# Binding a mixed nonpolar and charged surface on BamD

The helical surface considered here, on the outer membrane protein assembly factor BamD from Bacteroidales, poses a problem of mixed chemistry. Phenylalanine, isoleucine and leucine side chains lie among arginines, lysines and acidic residues, so a partner that covers the nonpolar groups must also accommodate the charges beside them.

Target sequence: MNKHILSLLALLLMLCACGGDDTNQKASCMLSDARFALKYGHYAEARDSIMALRQKYPTAIEARRQAILLLDSIEMTAAADSMKNAQGEEWERLHIKQQFFERKLLEDKKKDAE

Starting design, an 86-residue minibinder: MKKEFKEAVEALEEAVSETKNPEYKEALEELIEALKKEDPVAIFGALNELADYSDDFSLRELKLFPDVLGAVTDDDEMAEKLKEAV

Predicted complex (target, then binder):
């Protein structure tokens, strides 16, 4: 009696976890798409994937945590790349933007490590 | 209110009055409210939301945001509150 109930509860728990995995898998795919876009310097595409991930999959908590880190990296890298062709006030703006996201990335990594 | 937060609120209220992007305006208002409450979790949440609007950041906000971030992370009490909320 208790063995059958325990086995059924374990199966139900697995089914509940699997029900969330489809959402998590889809969110993880969007995160990977964003990482791929960043790797090849497609910053607008990478940002769009992050924004879409958060809108479509609000319950994908781990993917959303990683998306915070990835957006920091996207903005830091995009600013650094844009500085190559910038001068004057625009260069200063991009430089400070890069520094801000670099610092934010570092702090977000600390909080993600718990 | 911490001096850094008071100065940030004043500058951010100017940014709110100047921006034409209503979504960025709302994100700035969230940060202003979080700073007034001196709530480090709300401050980080607002900064995370503001990251979506990085193209709207003026030089004034860009110089301000690191000071806000540092004021939270360098304050032991606030850093502890931020750690507890996770």
């Amino acid at each position: 009696m208790n063995k059958h109930i325990l086995s059924l509860l374990a199966l139900l728990l697995m089914l509940c976890a699997c029900g969330g995995d489809d959402t998590n898998q889809k969110a993880s795919c969007m995160l990977s798409d964003a990482r791929f876009a960043l790797k090849y310097g497609h910053y607008a595409e990478a940002r769009d994937s992050i924004m879409a991930l958060r809108q479509k999959y609000p319950t994908a908590i781990e993917a959303r945590r990683q998306a915070i880190l990835l957006l920091d990296s996207i903005e830091m890298t995009a600013a650094a790349d844009s500085m190559k062709n910038a001068q004057g006030e625009e260069w200063e703006r991009l430089h400070i933007k890069q520094q801000f996201f670099e610092r934010k990335l570092l702090e977000d990594k600390k909080k993600d490590a718990e | 209110m911490k001096k850094e937060f008071k100065e940030a609120v004043e500058a951010l209220e100017e940014a709110v009055s100047e921006t034409k992007n209503p979504e960025y305006k709302e994100a700035l208002e969230e940060l202003i409210e979080a700073l007034k409450k001196e709530d480090p979790v709300a401050i980080f949440g607002a900064l995370n939301e503001l990251a979506d609007y990085s193209d709207d950041f003026s030089l004034r906000e860009l110089k301000l945001f690191p000071d806000v971030l540092g004021a939270v992370t360098d304050d032991d009490e606030m850093a502890e509150k931020l750690k507890e909320a996770v």

The binder meets BamD mainly through its third and fourth helices. Each mutant is made from, and compared with, the best design so far, called the working design. All structures and binding effects here come from computation and would need testing in the laboratory.

## 1. V86Q

Val86, the binder's C-terminal residue, only grazes BamD's Lys111. Replacing it with glutamine is expected to enhance affinity, and the mutant becomes the working design. Gln86 makes the same faint contact, so the contacts do not explain the gain. A polar amide may simply suit this peripheral position.

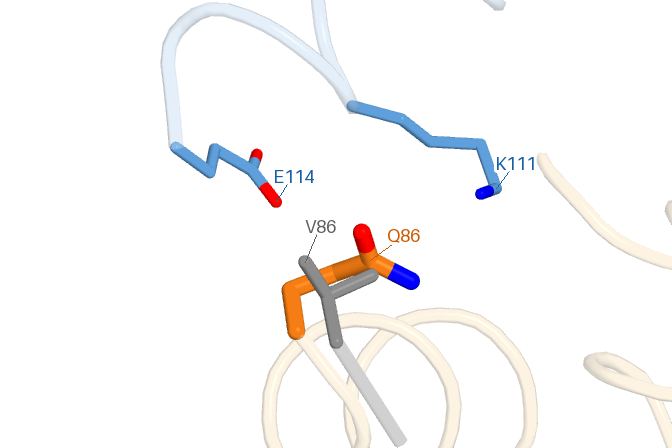
V86Q beside BamD's Lys111 and Glu114, with the old side chain in gray, the new one in orange and target residues in blue. In every panel, a dashed line is a polar contact in that particular model; the description keeps to bonds found in a majority of the models.

## 2. L62T

Leu62, in the binder's fourth helix, rests against the target's Arg93 and Lys97. The threonine mutant is predicted to bind much more weakly and is discarded. No reliable bound arrangement emerges. Arginine and lysine carry their charges on hydrocarbon stems, which leucine can cover and the shorter, more polar threonine probably cannot.

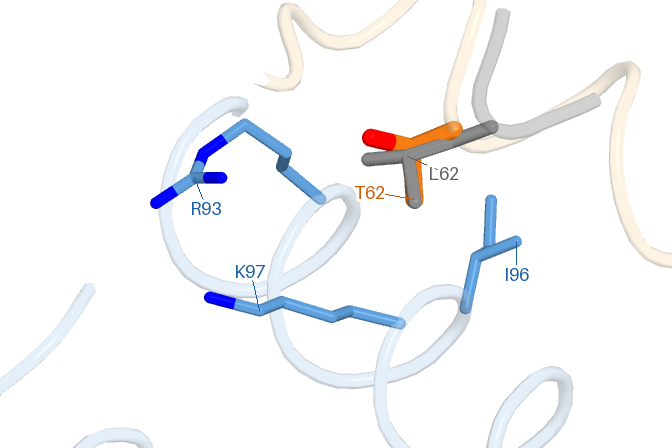
L62T with the target's Arg93, Ile96 and Lys97.

## 3. A51G/G70V

The binder's Ala51, in helix 3, sits against BamD's Leu71 and Phe101, while its Gly70, in helix 4, brushes BamD's Arg103. Together the substitutions are expected to reduce affinity sharply, and neither is kept. The complex cannot be modelled with confidence. Glycine removes a methyl group from a nonpolar contact and loosens helices, while valine adds branched bulk, so either could be responsible.

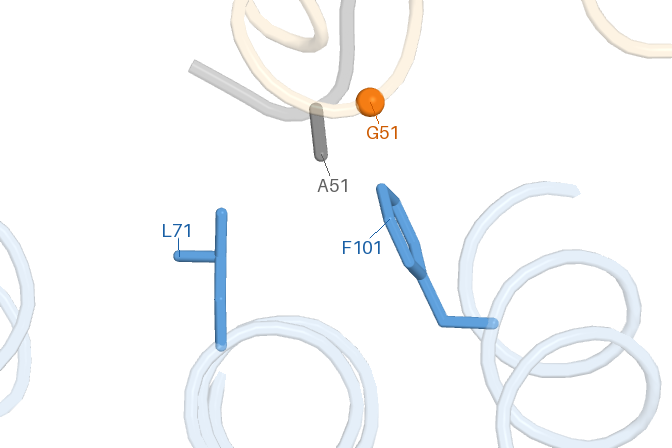
The A51G substitution with the target's Leu71 and Phe101.

## 4. G70Q

Here the binder's Gly70, with its marginal contact to the target's Arg103, changes alone. Predicted affinity is essentially unchanged, and the working design retains glycine. Gln70 also just skims Arg103. Nearby, the binder's Leu69 exchanges contact with BamD's Glu107 for Phe100, and the binder's Asp74 loses its salt bridge to Arg103. Position 70 seems to have room for a side chain, although this leaves open whether valine would fit.

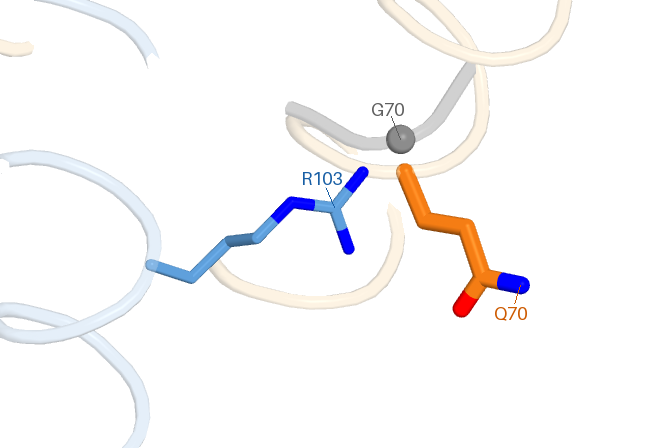
G70Q next to BamD's Arg103.

## 5. L62S

Serine now replaces the binder's Leu62 against the target's Arg93 and Lys97. A steep loss of affinity is predicted, so leucine stays. As with threonine, no dependable binding geometry is found. Serine lacks threonine's branching, which points to the missing hydrocarbon surface as the likely fault in both.

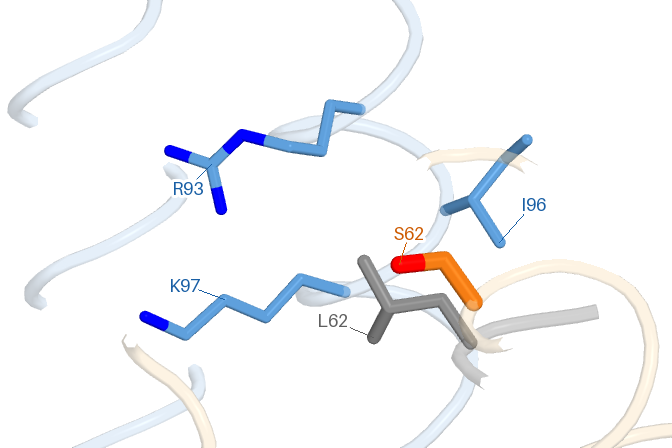
L62S with the target's Arg93, Ile96 and Lys97.

## 6. S54D

Ser54, in binder helix 3, hydrogen-bonds to BamD's Glu75 and Lys97 and lies against Phe101. With aspartate here, the binder is predicted to bind far more weakly, and the substitution is dropped. The mutant has no trustworthy placement on the target. Although a carboxylate might pair with Lys97, it cannot donate a hydrogen bond to Glu75 as a hydroxyl can, and would probably repel it.

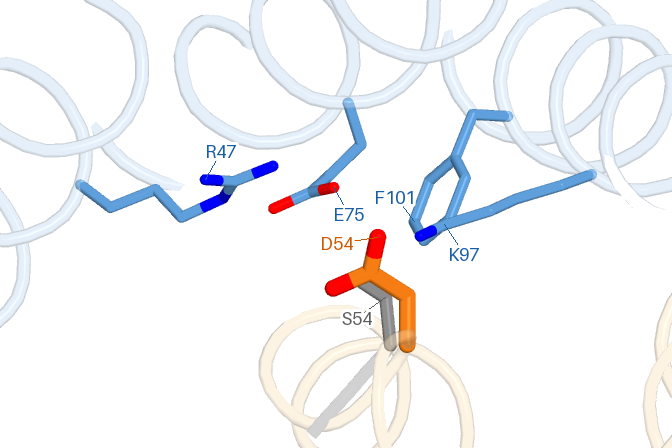
S54D, with the mutant superimposed on the earlier design's pose, among BamD's Arg47, Glu75, Lys97 and Phe101.

## 7. L69R

The binder's Leu69, in helix 4, contacts the target's Arg103, Lys104 and Glu107. Arginine is expected to reduce affinity and is not adopted. Arg69 forms a salt bridge to Glu107, but leucine's packing disappears, and the binder's Asn48 loses its contacts with BamD's Ile68 and Lys104. An ion pair is apparently poor compensation for nonpolar cover, especially beside two positive target residues.

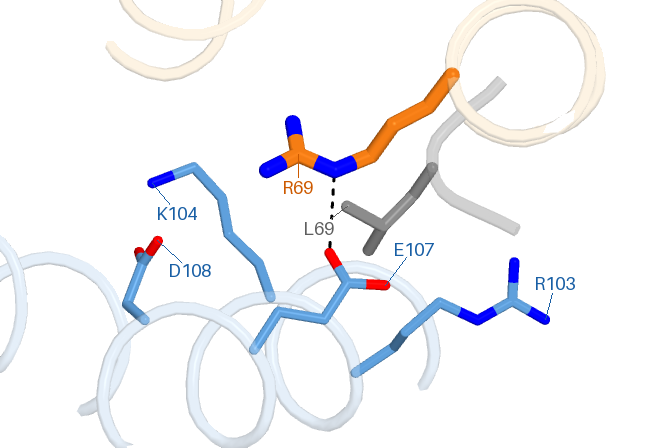
L69R with the target's Arg103, Lys104, Glu107 and Asp108.

## 8. F44M

Phe44, in binder helix 3, leans on BamD's Glu107 and Lys111. The methionine mutant is predicted to bind more tightly and takes over as the working design. Met44 makes only a glancing contact with the target's Asp108, and the binder's Leu69 and Lys83 lose contacts too, so added packing cannot account for the result. Perhaps a flexible chain is easier than a rigid ring to fit along this charged edge.

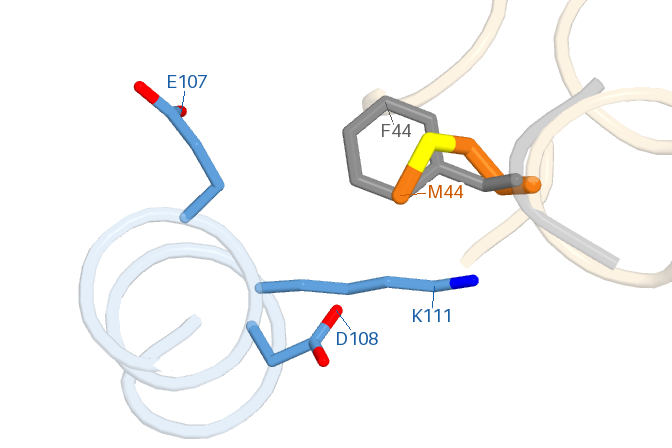
F44M near BamD's Glu107, Asp108 and Lys111.

## 9. L69Q

In the current working design, Leu69 lies across the target's Phe100, Arg103 and Lys104. Substituting glutamine is expected to reduce affinity greatly, so leucine remains. Gln69 still touches Phe100 and Arg103 and adds a hydrogen bond to the Phe100 backbone, but it leaves Lys104. The binder's Asn48, Ala51 and Ser54 also lose contacts with BamD's Ile68, Leu71 and Glu75, respectively. Even an uncharged polar group appears to unsettle the interface here.

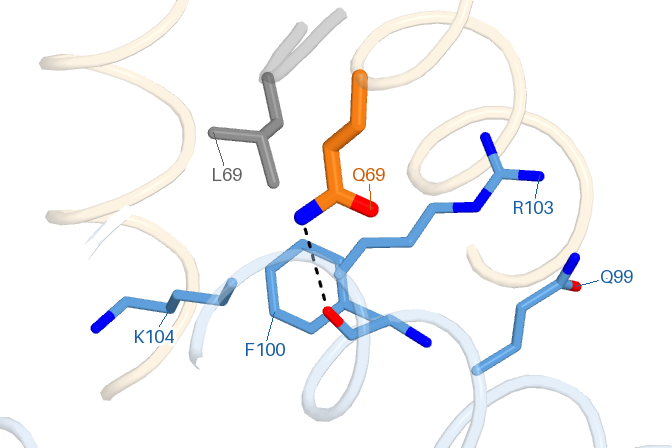
L69Q with the target's Gln99, Phe100, Arg103 and Lys104.

## 10. N48D/A79Q

The binder's Asn48, in helix 3, touches BamD's Ile68 and hydrogen-bonds to Lys104, whereas its Ala79, in helix 5, has no lasting target contact. This double mutant is predicted to bind more tightly, and both substitutions are carried forward.

Asp48 stays against Ile68, forms a salt bridge with Lys104 and gains a backbone-mediated hydrogen bond with the target's Arg54, though it lies near the like-charged Asp108. The binder's Asp55 also picks up a salt bridge to BamD's Arg47. Gln79 makes no steady contact. Better charge pairing is a plausible explanation, but neither substitution is tested alone.

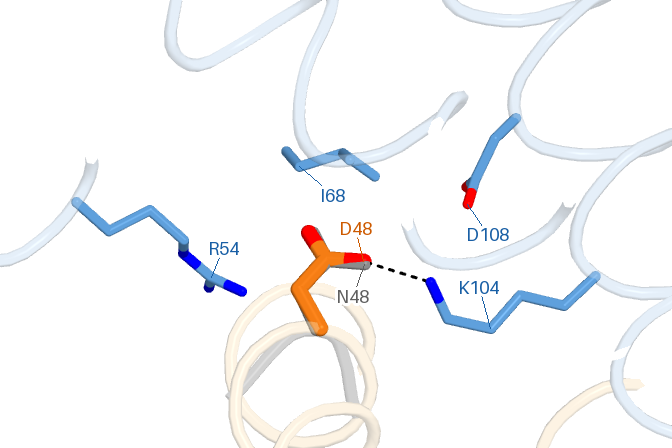
The N48D substitution among BamD's Arg54, Ile68, Lys104 and Asp108.

## 11. L69K

Lysine takes the place of the binder's Leu69 over the target's Phe100, Arg103 and Lys104. Much weaker binding is predicted, and the working design stands. Like arginine, Lys69 pairs with BamD's Glu107. The binder shifts on the target, and its Asp48 loses both Ile68 and the salt bridge to Lys104. The three replacements together suggest that a nonpolar residue at position 69 helps keep the neighboring helix seated.

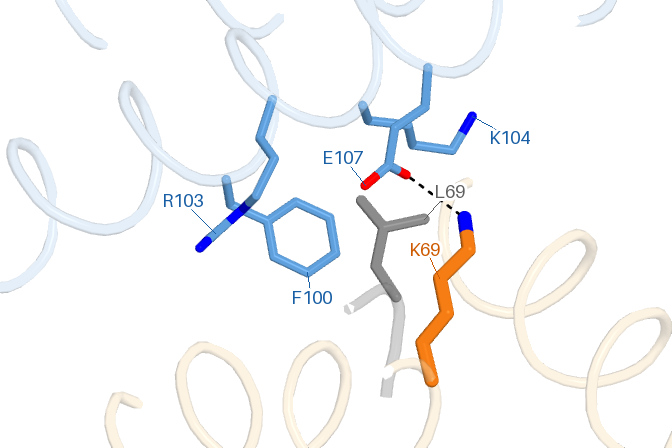
L69K with the target's Phe100, Arg103, Lys104 and Glu107.

## 12. A51Y/L62D

These substitutions alter the binder's Ala51, against BamD's Leu71 and Phe101, and its Leu62, against Arg93 and Lys97. The pair is expected to reduce affinity severely and is set aside. No convincing complex is obtained. Tyrosine may overfill the space around alanine, and aspartate, despite its complementary charge, lacks leucine's nonpolar reach. Their separate effects are unknown.

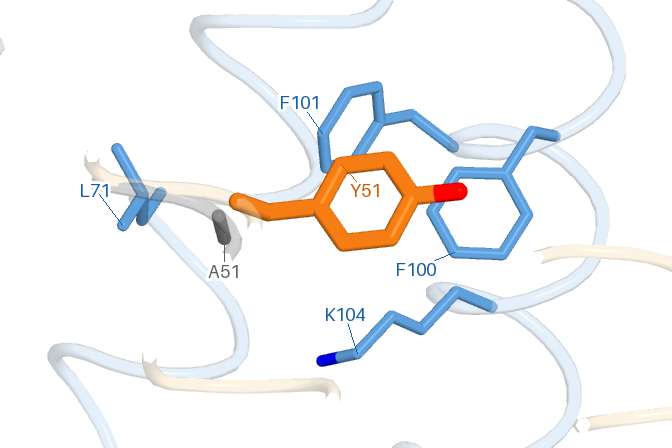
The A51Y substitution, with the mutant overlaid on the earlier design's pose, beside BamD's Leu71, Phe100, Phe101 and Lys104.

## 13. E33K

Glu33, in binder helix 2, has no persistent contact with the target. Reversing its charge leaves predicted affinity about the same, and the substitution is not retained. Lys33 also stays clear of BamD. A backbone hydrogen bond between the binder's Ser54 and the target's Lys97 drops out, but the charge at position 33 seems too remote to matter.

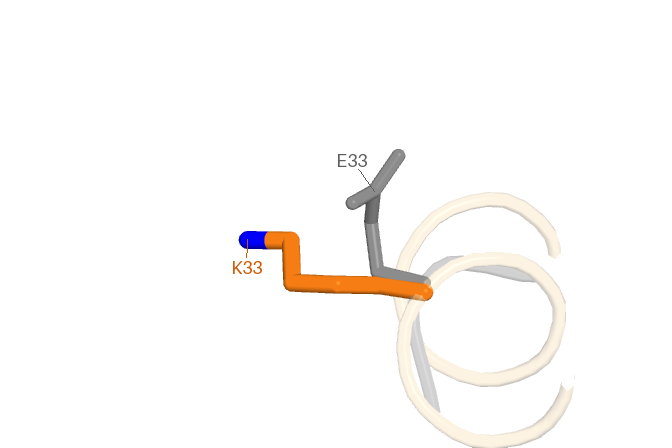
E33K, with no target residue close enough to be drawn.

## 14. A51M/D52N

Beside the binder's Ala51, which contacts BamD's Leu71 and Phe101, its Asp52 touches the target's Met51 and forms a salt bridge with Arg54. The double mutant is predicted to bind much more weakly and goes no further.

The new methionine reaches BamD's Ile96, Lys97, Phe100 and Phe101 but misses Leu71, while Asn52 has no steady partner. The binder's Glu49 loses a salt bridge to Arg54, and its Ser54 loses contacts with Glu75 and Lys97. Added bulk may displace helix 3, although the asparagine could also contribute.

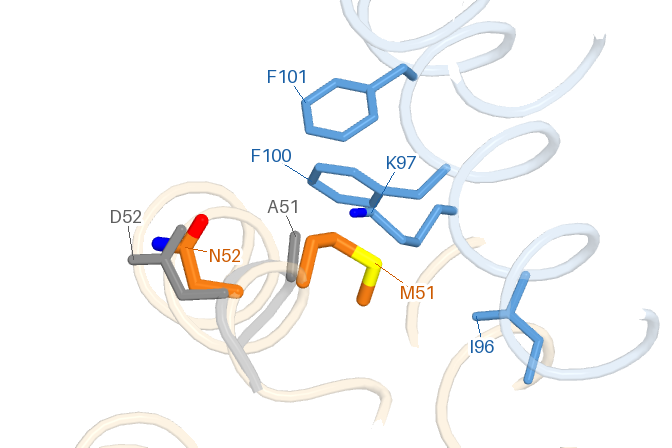
A51M/D52N, with the old binder laid onto the new pose, near BamD's Ile96, Lys97, Phe100 and Phe101.

## 15. P66Y

Pro66, within binder helix 4, rests on the target's Phe100. Tyrosine is expected to enhance affinity, and this mutant becomes the working design. Tyr66 keeps Phe100 and extends to Gln99 and Arg103. The binder's Met44, Leu47 and Leu59 gain contacts with BamD's Glu107, Phe100 and Glu89, respectively, while its Ala51, Ser54 and Phe57 lose some packing. The ring probably covers more of the surface around Phe100, and removing proline restores a backbone NH that may steady the helix.

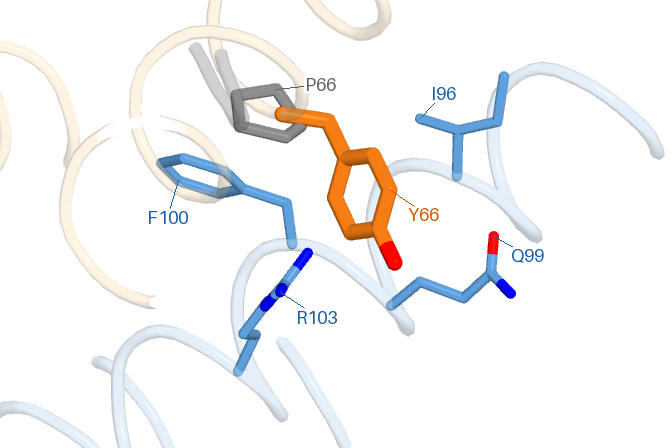
P66Y with the target's Ile96, Gln99, Phe100 and Arg103.

## 16. D55E

The binder's Asp55, in helix 3, forms salt bridges with BamD's Arg47 and Lys97 but lies close to the negative Glu75. Lengthening it to glutamate has little effect on predicted affinity, so the working design is unchanged. Glu55 keeps only the Arg47 bridge and moves clear of Glu75, while the binder's Ser54 and Phe57 regain packing on the target's Glu75 and Phe101. The gains and losses seem to cancel.

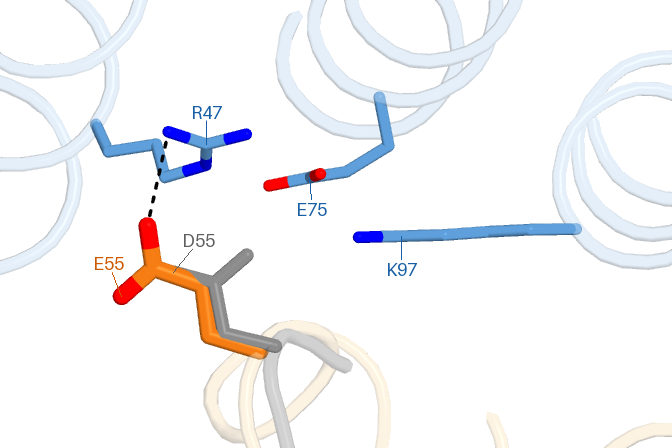
D55E among BamD's Arg47, Glu75 and Lys97.

## 17. D52L/D55E

The binder's Asp52 contacts BamD's Met51 and pairs with Arg54, and its Asp55 bridges Arg47 and Lys97. Changing both gives a mutant that is predicted to bind more tightly, and both substitutions are kept.

Leu52 gives up the salt bridge but nestles against the target's Met51, Arg54 and Leu71. Glu55 lies along Arg47 and holds both bridges, though still near Glu75. The binder's Ala51 returns to Leu71, while its Tyr66 loses Arg103. Since D55E alone makes little difference, the gain probably comes from leucine covering a nonpolar patch, possibly with help from the glutamate.

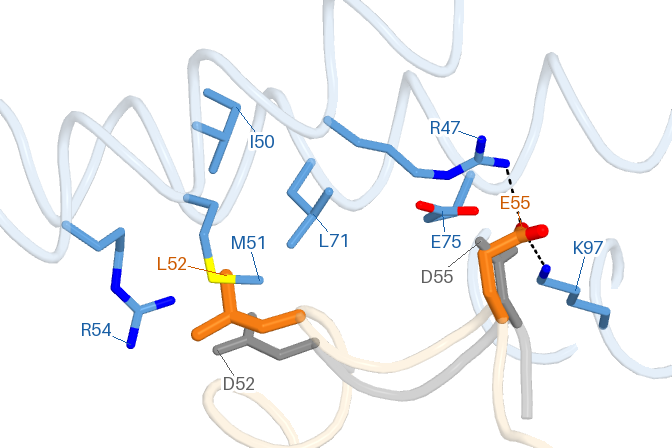
D52L/D55E with the target's Arg47, Ile50, Met51, Arg54, Leu71, Glu75 and Lys97.

## What BamD asks of a binder

The best design overall carries F44M/N48D/D52L/D55E/P66Y/A79Q/V86Q. Its interface is modelled with confidence, and it is predicted to bind far more tightly than the starting design.

Final design: MKKEFKEAVEALEEAVSETKNPEYKEALEELIEALKKEDPVAIMGALDELALYSEDFSLRELKLFYDVLGAVTDDDEMQEKLKEAQ

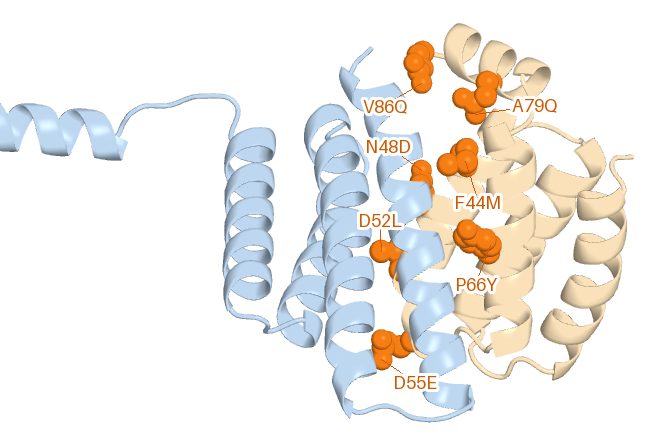
The whole final complex, with BamD in pale blue, the binder in pale orange and side chains that differ from the start as orange spheres.

The predictions favor nonpolar cover from both interface helices. On binder helix 4, leucine at 62 covers the stems of BamD's Arg93 and Lys97, while tyrosine at 66 and leucine at 69 gather around its Phe100. On helix 3, leucine at 52 suits the target's Met51 and Leu71. Alanine is the safest choice at 51, against BamD's Leu71 and Phe101, although its replacements appear only in double mutants.

Among polar binder positions, the predictions support serine at 54 facing BamD's Glu75, aspartate at 48 beside Lys104, and either acidic residue at 55 near Arg47. At the margins they prefer methionine at 44 and glutamine at 86, for less clear reasons. The binder's Gln79 hydrogen-bonds to the target's Glu107 and Lys110 in the final model, but its own contribution is untested.

The changes they disfavor are small polar residues at binder position 62, polar or positively charged residues at 69, and a carboxylate at 54. Before matching a charge on this target, a designer should check whether the existing side chain is covering the hydrocarbon beneath it.